The target was the YcfA-like protein from Bacillota.

Target sequence: MGKFEKLLKRFNQHPVPLDISYQEAARLLLVIGCSMRKRSGSHRVFTYLGYSKLIVLMENENLRPYQVQDIKDLLKYIGIKAR

Starting minibinder sequence: EKSLKEYRVELFYLLDEVVDSEDPKKIRKFLKKMHKLMSKMSKKEIEEIANSYVNSGDDLLEGKLLRILRKVFKEILKTGNPEEVFKRYIKKLQ

Predicted complex (target, then binder):
């Protein structure tokens, strides 16, 4: 089982995980094809071509539940899931 | 007839098999699979994928395989010759 596939399974945990780091989430988003832009403070904005919703993460902070859900929604749009 | 999005999904699964590997044999095998995948793509599709990896921050795409892949894509963008670049890097890892 690959490192990204293990991460994808963590996104799908119930209850929602609180221990997903910015670094691992950002790496996943870039690998699947997102672009990243820095905004004020620690805000990091990820976009995906053809997807209307922005994903905003905070550098050096673990993901909050709504950020986990936002990434899960993008993964569903792209068609990526744990195998 | 596959879309760019579908090719990115295939690339993701290929990467997931070996992304943290430092084993030259596994990296070489991945590059062979990548070469085969990209032979099905248009030049524009290859360039769009390559640009996304080259323009990403270095600190976020860490690891031996991703650094090699980023170098491969950078050379593809410079030369316009994916076939030559893949063959050269695959040979280096023999």
């Amino acid at each position: 089982m690959g490192k990204f596939e293990k991460l994808l399974k963590r996104f799908n945990q119930h209850p929602v995980p609180l221990d997903i780091s910015y670094q691992e989430a950002a790496r996943l988003l870039l690998v699947i094809g997102c672009s990243m832009r820095k905004r004020s403070g620690s805000h990091r904005v990820f976009t995906y071509l053809g997807y209307s919703k922005l994903i905003v993460l905070m550098e050096n902070e673990n993901l909050r539940p709504y950020q986990v859900q936002d990434i899960k929604d993008l993964l569903k749009y792209i068609g990526i899931k744990a195998r | 007839e596959k879309s760019l999005k579908e090719y990115r999904v295939e690339l993701f699964y290929l990467l997931d098999e070996v992304v943290d590997s430092e084993d030259p044999k596994k990296i070489r095998k991945f590059l062979k699979k990548m070469h085969k995948l990209m032979s099905k793509m248009s030049k524009k599709e290859i360039e769009e994928i390559a640009n996304s990896y080259v323009n990403s921050g270095d600190d976020l795409l860490e690891g031996k395989l991703l650094r090699i892949l980023r170098k491969v894509f950078k050379e593809i963008l410079k030369t316009g010759n994916p076939e030559e670049v893949f063959k050269r890097y695959i040979k280096k890892l023999q």

All structures and binding effects described here were predicted by computation, and none was measured experimentally.

## Candidate 1: V9A+E62R

With V9A+E62R in the binder, predicted binding came out about equal to that of the starting design, which remained the reference. V9, in the first helix, had rested against target I78 and I80, whereas alanine only grazed I80. Position 62 kept its hydrogen bond to target R27 despite the charge reversal, presumably because the bond used the binder's backbone.

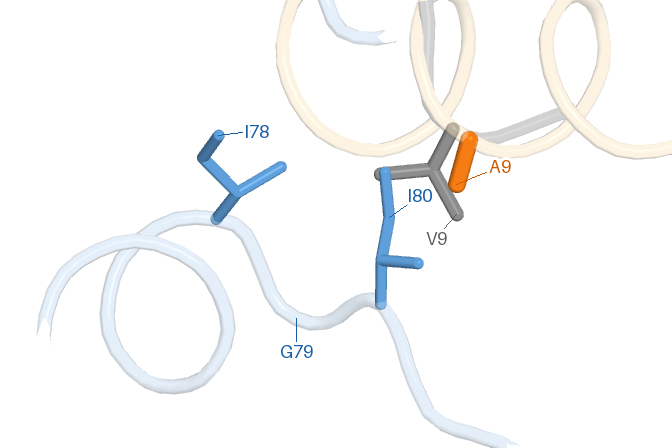
V9A beside target I78, G79 and I80, with the old side chain gray, the new one orange and the target residues blue. Only one of the repeated predictions is pictured each time, with dashes for its possible hydrogen bonds; some don't hold up in repeat predictions, and the text doesn't count them.

## Candidate 2: K5R+F12S

Carrying K5R+F12S, the binder was predicted to attach far less firmly, and no reliable bound arrangement emerged. In the reference, F12 reached from the first helix into a hydrophobic cluster of target F4, L8, L28, I32 and I80. A small, polar serine probably could not fill that space, although K5R may have contributed.

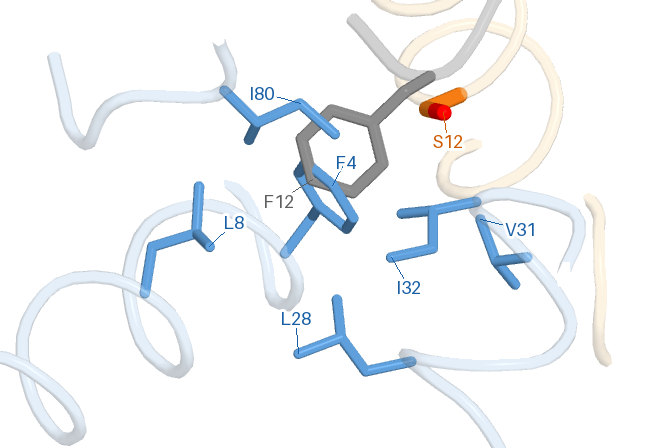
F12S among target F4, L8, L28, V31, I32 and I80.

## Candidate 3: D16M+D20E

For D16M+D20E, the prediction was essentially unchanged binding. Binder D16 had hydrogen-bonded to the backbone of target K3, F4 and E5. Methionine instead lay against target F4, E5 and L8, and the binder shifted. E20 still touched target K3 but lacked the salt bridges D20 had made to K3 and R27. New contacts may have offset these losses, and neither mutation was kept.

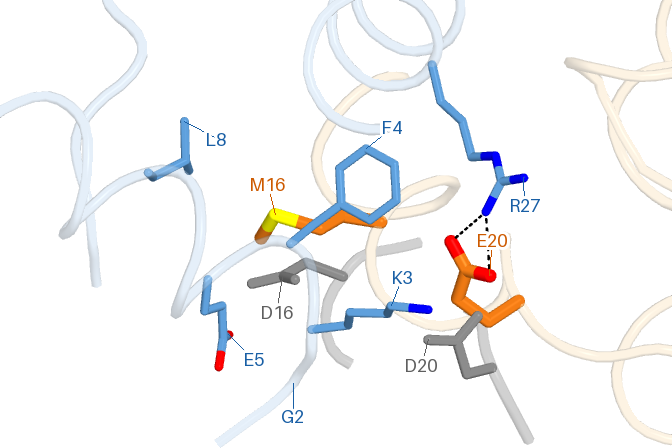
D16M+D20E near target K3, F4, E5, L8 and R27.

## Candidate 4: K5L+L66R

The expected effect of K5L+L66R was weaker binding. Leucine at position 5 still met target Y48 but lost the lysine's contact with I78 and its hydrogen bond to the Y77 backbone. In the fourth helix, L66 had brushed target R27, while arginine found no stable partner, possibly through charge repulsion.

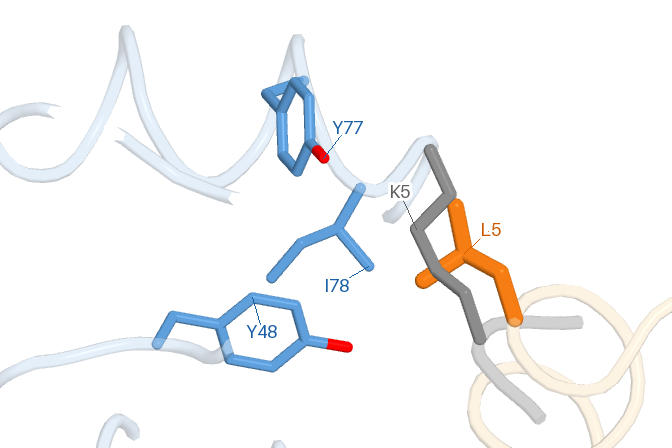
K5L beside target Y48, Y77 and I78.

## Candidate 5: R8D+Y53W

When R8D+Y53W was assessed, the modelled binder performed like the reference, which was retained. Position 8 exchanged contact with target G33 for packing and a hydrogen bond with Y48. In the third helix, position 53 traded a hydrogen bond to the target V31 backbone for packing against that residue. The exchanges appeared to balance.

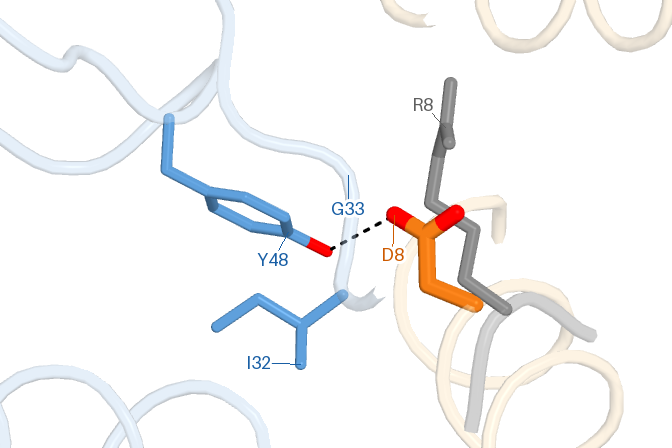
R8D beside target I32, G33 and Y48.

## Candidate 6: Y13K+D16S

With Y13K+D16S, predicted binding came out much weaker than for the reference. Binder Y13 had hydrogen-bonded to the backbone of target K81 and leaned on R83, but lysine held neither contact. S16 touched target F4 without the aspartate's hydrogen bonds. Aspartate suits the exposed backbone amides at the start of a helix, so both mutations plausibly cost something.

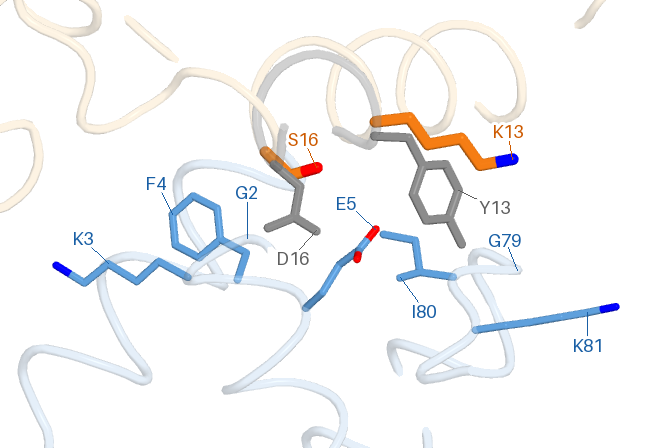
Y13K+D16S near target K3, F4, E5, I80 and K81.

## Candidate 7: V19D+Y53E

Carrying V19D+Y53E, the binder was expected to hold the target far less firmly, and it could not be placed with confidence. Loop residue V19 had lain against target F4, and Y53 had bonded to the target V31 backbone. Placing carboxylates beside these hydrophobic residues may have been costly, but the two effects could not be separated.

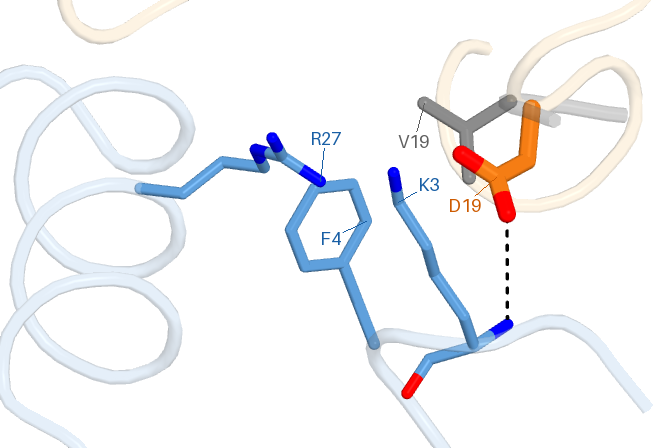
V19D beside target K3, F4 and R27.

## Candidate 8: R8M+F12K

For R8M+F12K, the prediction was sharply reduced binding, again without a dependable structure of the complex. Binder position 8 had already tolerated a charge reversal, so the likelier cause was F12K, which offered a charged side chain to the target's hydrophobic cluster.

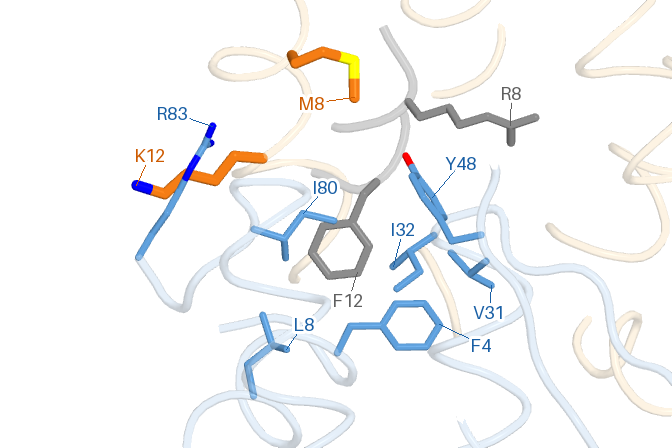
R8M+F12K laid onto the reference pose, near target F4, L8, I32, Y48 and I80.

## Candidate 9: R8I+V9I

The computed effect of R8I+V9I was that binding became weaker. Binder I8 met target I32 instead of G33, and I9 kept target I80 but lost I78. Binder K5 also parted from target Y48. Two adjacent beta-branched side chains may have fitted this surface awkwardly.

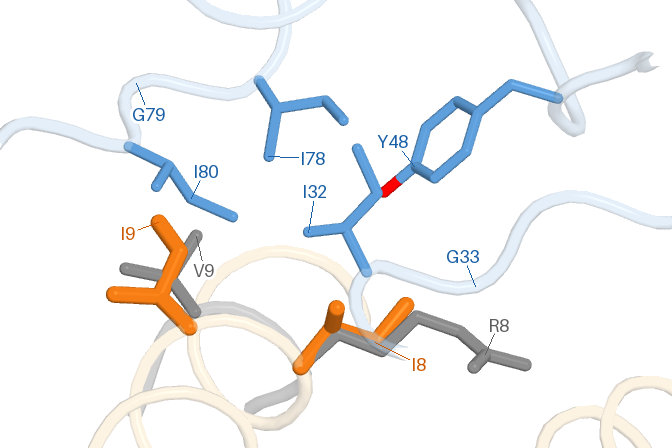
R8I+V9I near target I32, G33, Y48, I78 and I80.

## Candidate 10: R8Q+V9I

On assessment of R8Q+V9I, the binder was predicted to perform like the reference, and the pair was not adopted. Q8 hydrogen-bonded to target Y48, while I9 covered target I78, G79 and I80. Because this candidate differed from the previous one only at position 8, glutamine was preferred to isoleucine there, at least alongside V9I.

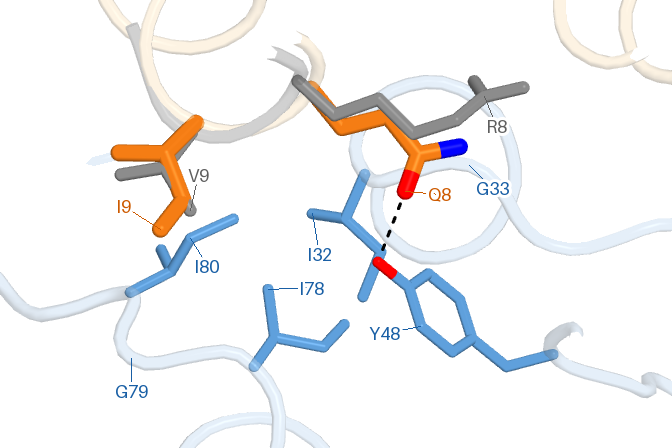
R8Q+V9I near target Y48, I78, G79 and I80.

## Candidate 11: L15I+D20E

With L15I+D20E, predicted binding came out stronger, and this candidate became the reference. L15 had only skimmed target V31, whereas isoleucine settled against it, as did binder Y53. E20 again touched target K3 without the former salt bridges. Better burial of target V31 was a plausible explanation, although neither mutation was tested alone.

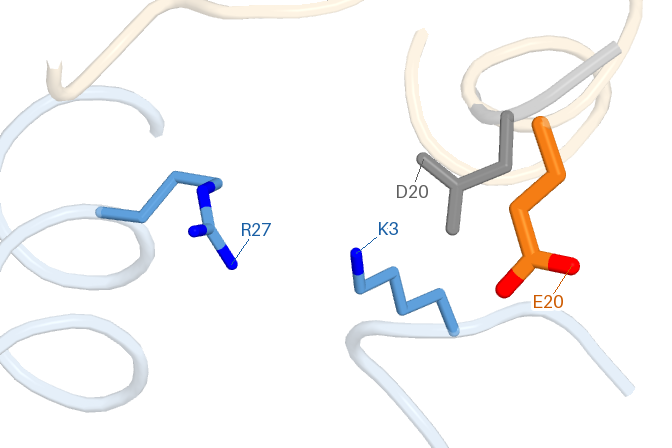
D20E beside target K3 and R27.

## Candidate 12: E17K+Y53Q

Carrying E17K+Y53Q, the binder was predicted to attach less firmly than the new reference. Q53 preserved the hydrogen bond to the target V31 backbone but lost the packing that tyrosine had supplied. Position 17 made no lasting target contact in either form, though an indirect effect of its charge reversal remained possible.

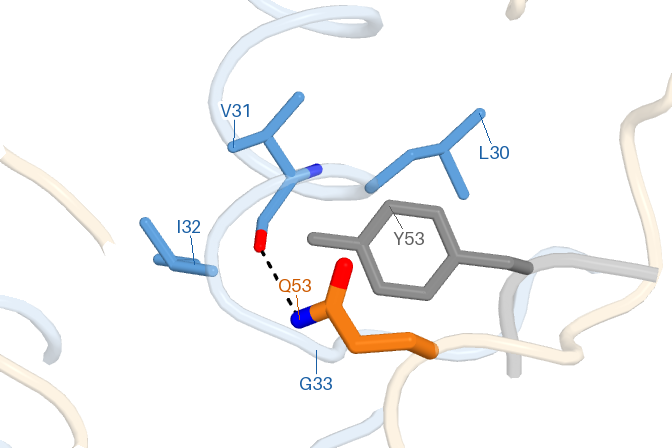
Y53Q beside target L30, V31, I32 and G33.

## Candidate 13: K5L+F12Y

For K5L+F12Y, the calculation indicated greatly reduced binding. Y12 retained target F4, V31, I32 and I80 but lost L8 and L28, suggesting that the cluster accommodated even an added hydroxyl poorly. L5 again lacked the hydrogen bond to the target Y77 backbone, so the loss could not be assigned to tyrosine alone.

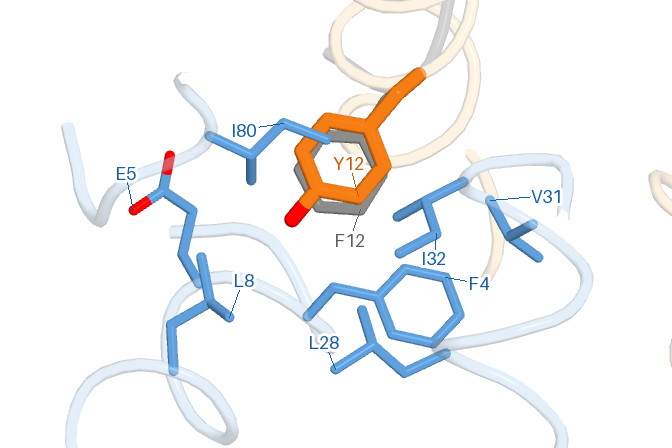
F12Y among target F4, L8, L28, V31, I32 and I80.

## Candidate 14: Y13F+D16L

The expected effect of Y13F+D16L was much weaker binding. Lacking a hydroxyl, F13 could not bond to the target K81 backbone, and L16 touched target F4 without the aspartate's hydrogen bonds. The binder shifted, and its F12 lost contact with target F4. The two polar side chains had probably helped to hold the first helix in place.

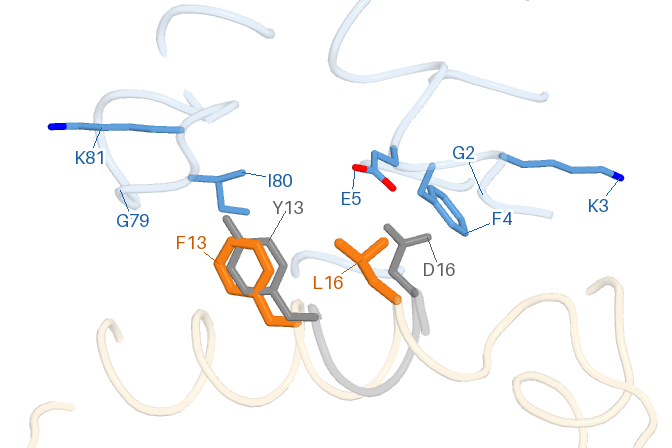
Y13F+D16L near target K3, F4, E5, I80 and K81.

## Candidate 15: Y13Q+S52E

When Y13Q+S52E was assessed, the modelled binder fell far short of the reference. Q13 gave up the tyrosine's contacts with target E5, K81 and R83, perhaps for lack of reach. E52 gained contact with target L49, but binder S56 and L60 came away from target L30. All three candidates lacking Y13 had fared much worse, each with a second mutation present.

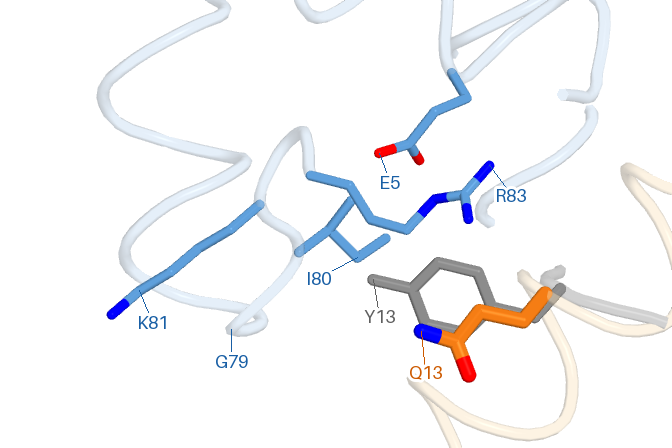
Y13Q beside target E5, I80, K81 and R83.

## Candidate 16: R8L+G57S

With R8L+G57S, computed binding came out stronger, and both mutations passed into the reference. R8 had been making only glancing contact with target I32, G33 and Y48, whereas leucine nestled against G33 and Y48. Loop residue S57 had no persistent partner, but binder S52 gained a hydrogen bond to the target C34 backbone, and Y53 moved from target V31 to L30. Nonpolar packing at position 8, a rearranged loop, or both could have been responsible.

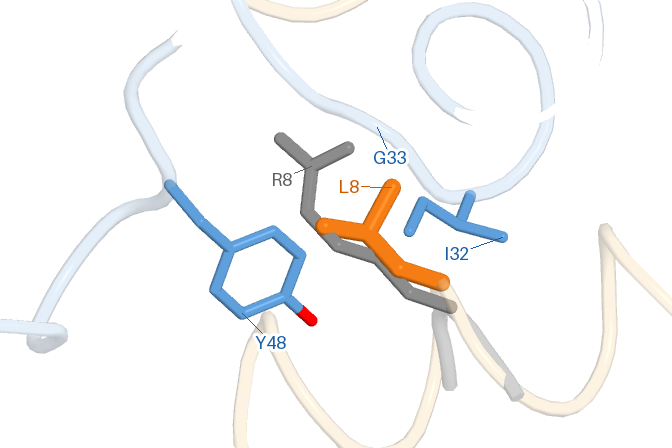
R8L beside target I32, G33 and Y48.

## Candidate 17: D16M+L61F

Carrying D16M+L61F, the binder was predicted to attach much less firmly. F61 made fuller contact with target L30, but M16 forfeited the hydrogen bonds to the target backbone. Binder K5, L8 and V9 also lost target Y48, G33 and I80, respectively. D16M had been tolerated in candidate 3, so either its cost depended on the surrounding sequence or L61F was harmful.

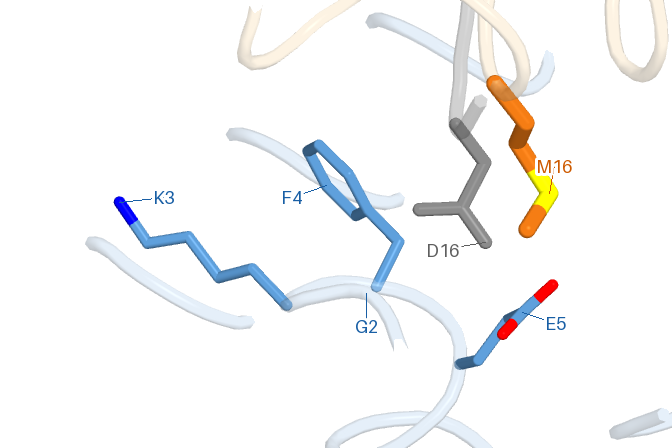
D16M beside target G2, K3, F4 and E5.

## The final design

The best design was candidate 16, which carried R8L+L15I+D20E+G57S. It was predicted to bind far better than the starting design, and its interface was modelled with confidence.

Final sequence: EKSLKEYLVELFYLIDEVVESEDPKKIRKFLKKMHKLMSKMSKKEIEEIANSYVNSSDDLLEGKLLRILRKVFKEILKTGNPEEVFKRYIKKLQ

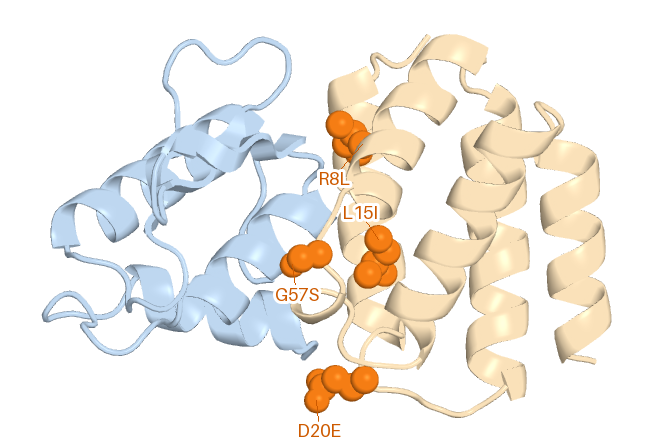
The final complex, with the target pale blue, the binder pale orange and the side chains that differ from the start as orange spheres.

The predictions favored an interface carried by the binder's first helix, with phenylalanine at position 12 in the hydrophobic cluster of target F4, L8, L28, V31, I32 and I80. Around it, they favored side chains able to hydrogen-bond to the target backbone: binder K5 to target Y77, Y13 to K81, and D16 to K3, F4 and E5. The gains came with isoleucine at 15 against target V31 and leucine at 8 against target G33 and Y48, accompanied by D20E and G57S, respectively. Binder position 9 tolerated alanine or isoleucine, and position 53 appeared to prefer an aromatic ring.

Although every mutation was judged as part of a pair, the predictions argued against polar or charged groups at binder position 12, replacement of Y13, leucine at 5, isoleucine at 8, and acidic residues at 19 and 53 together. Giving up D16 was tolerated only once and otherwise accompanied a large loss in predicted binding.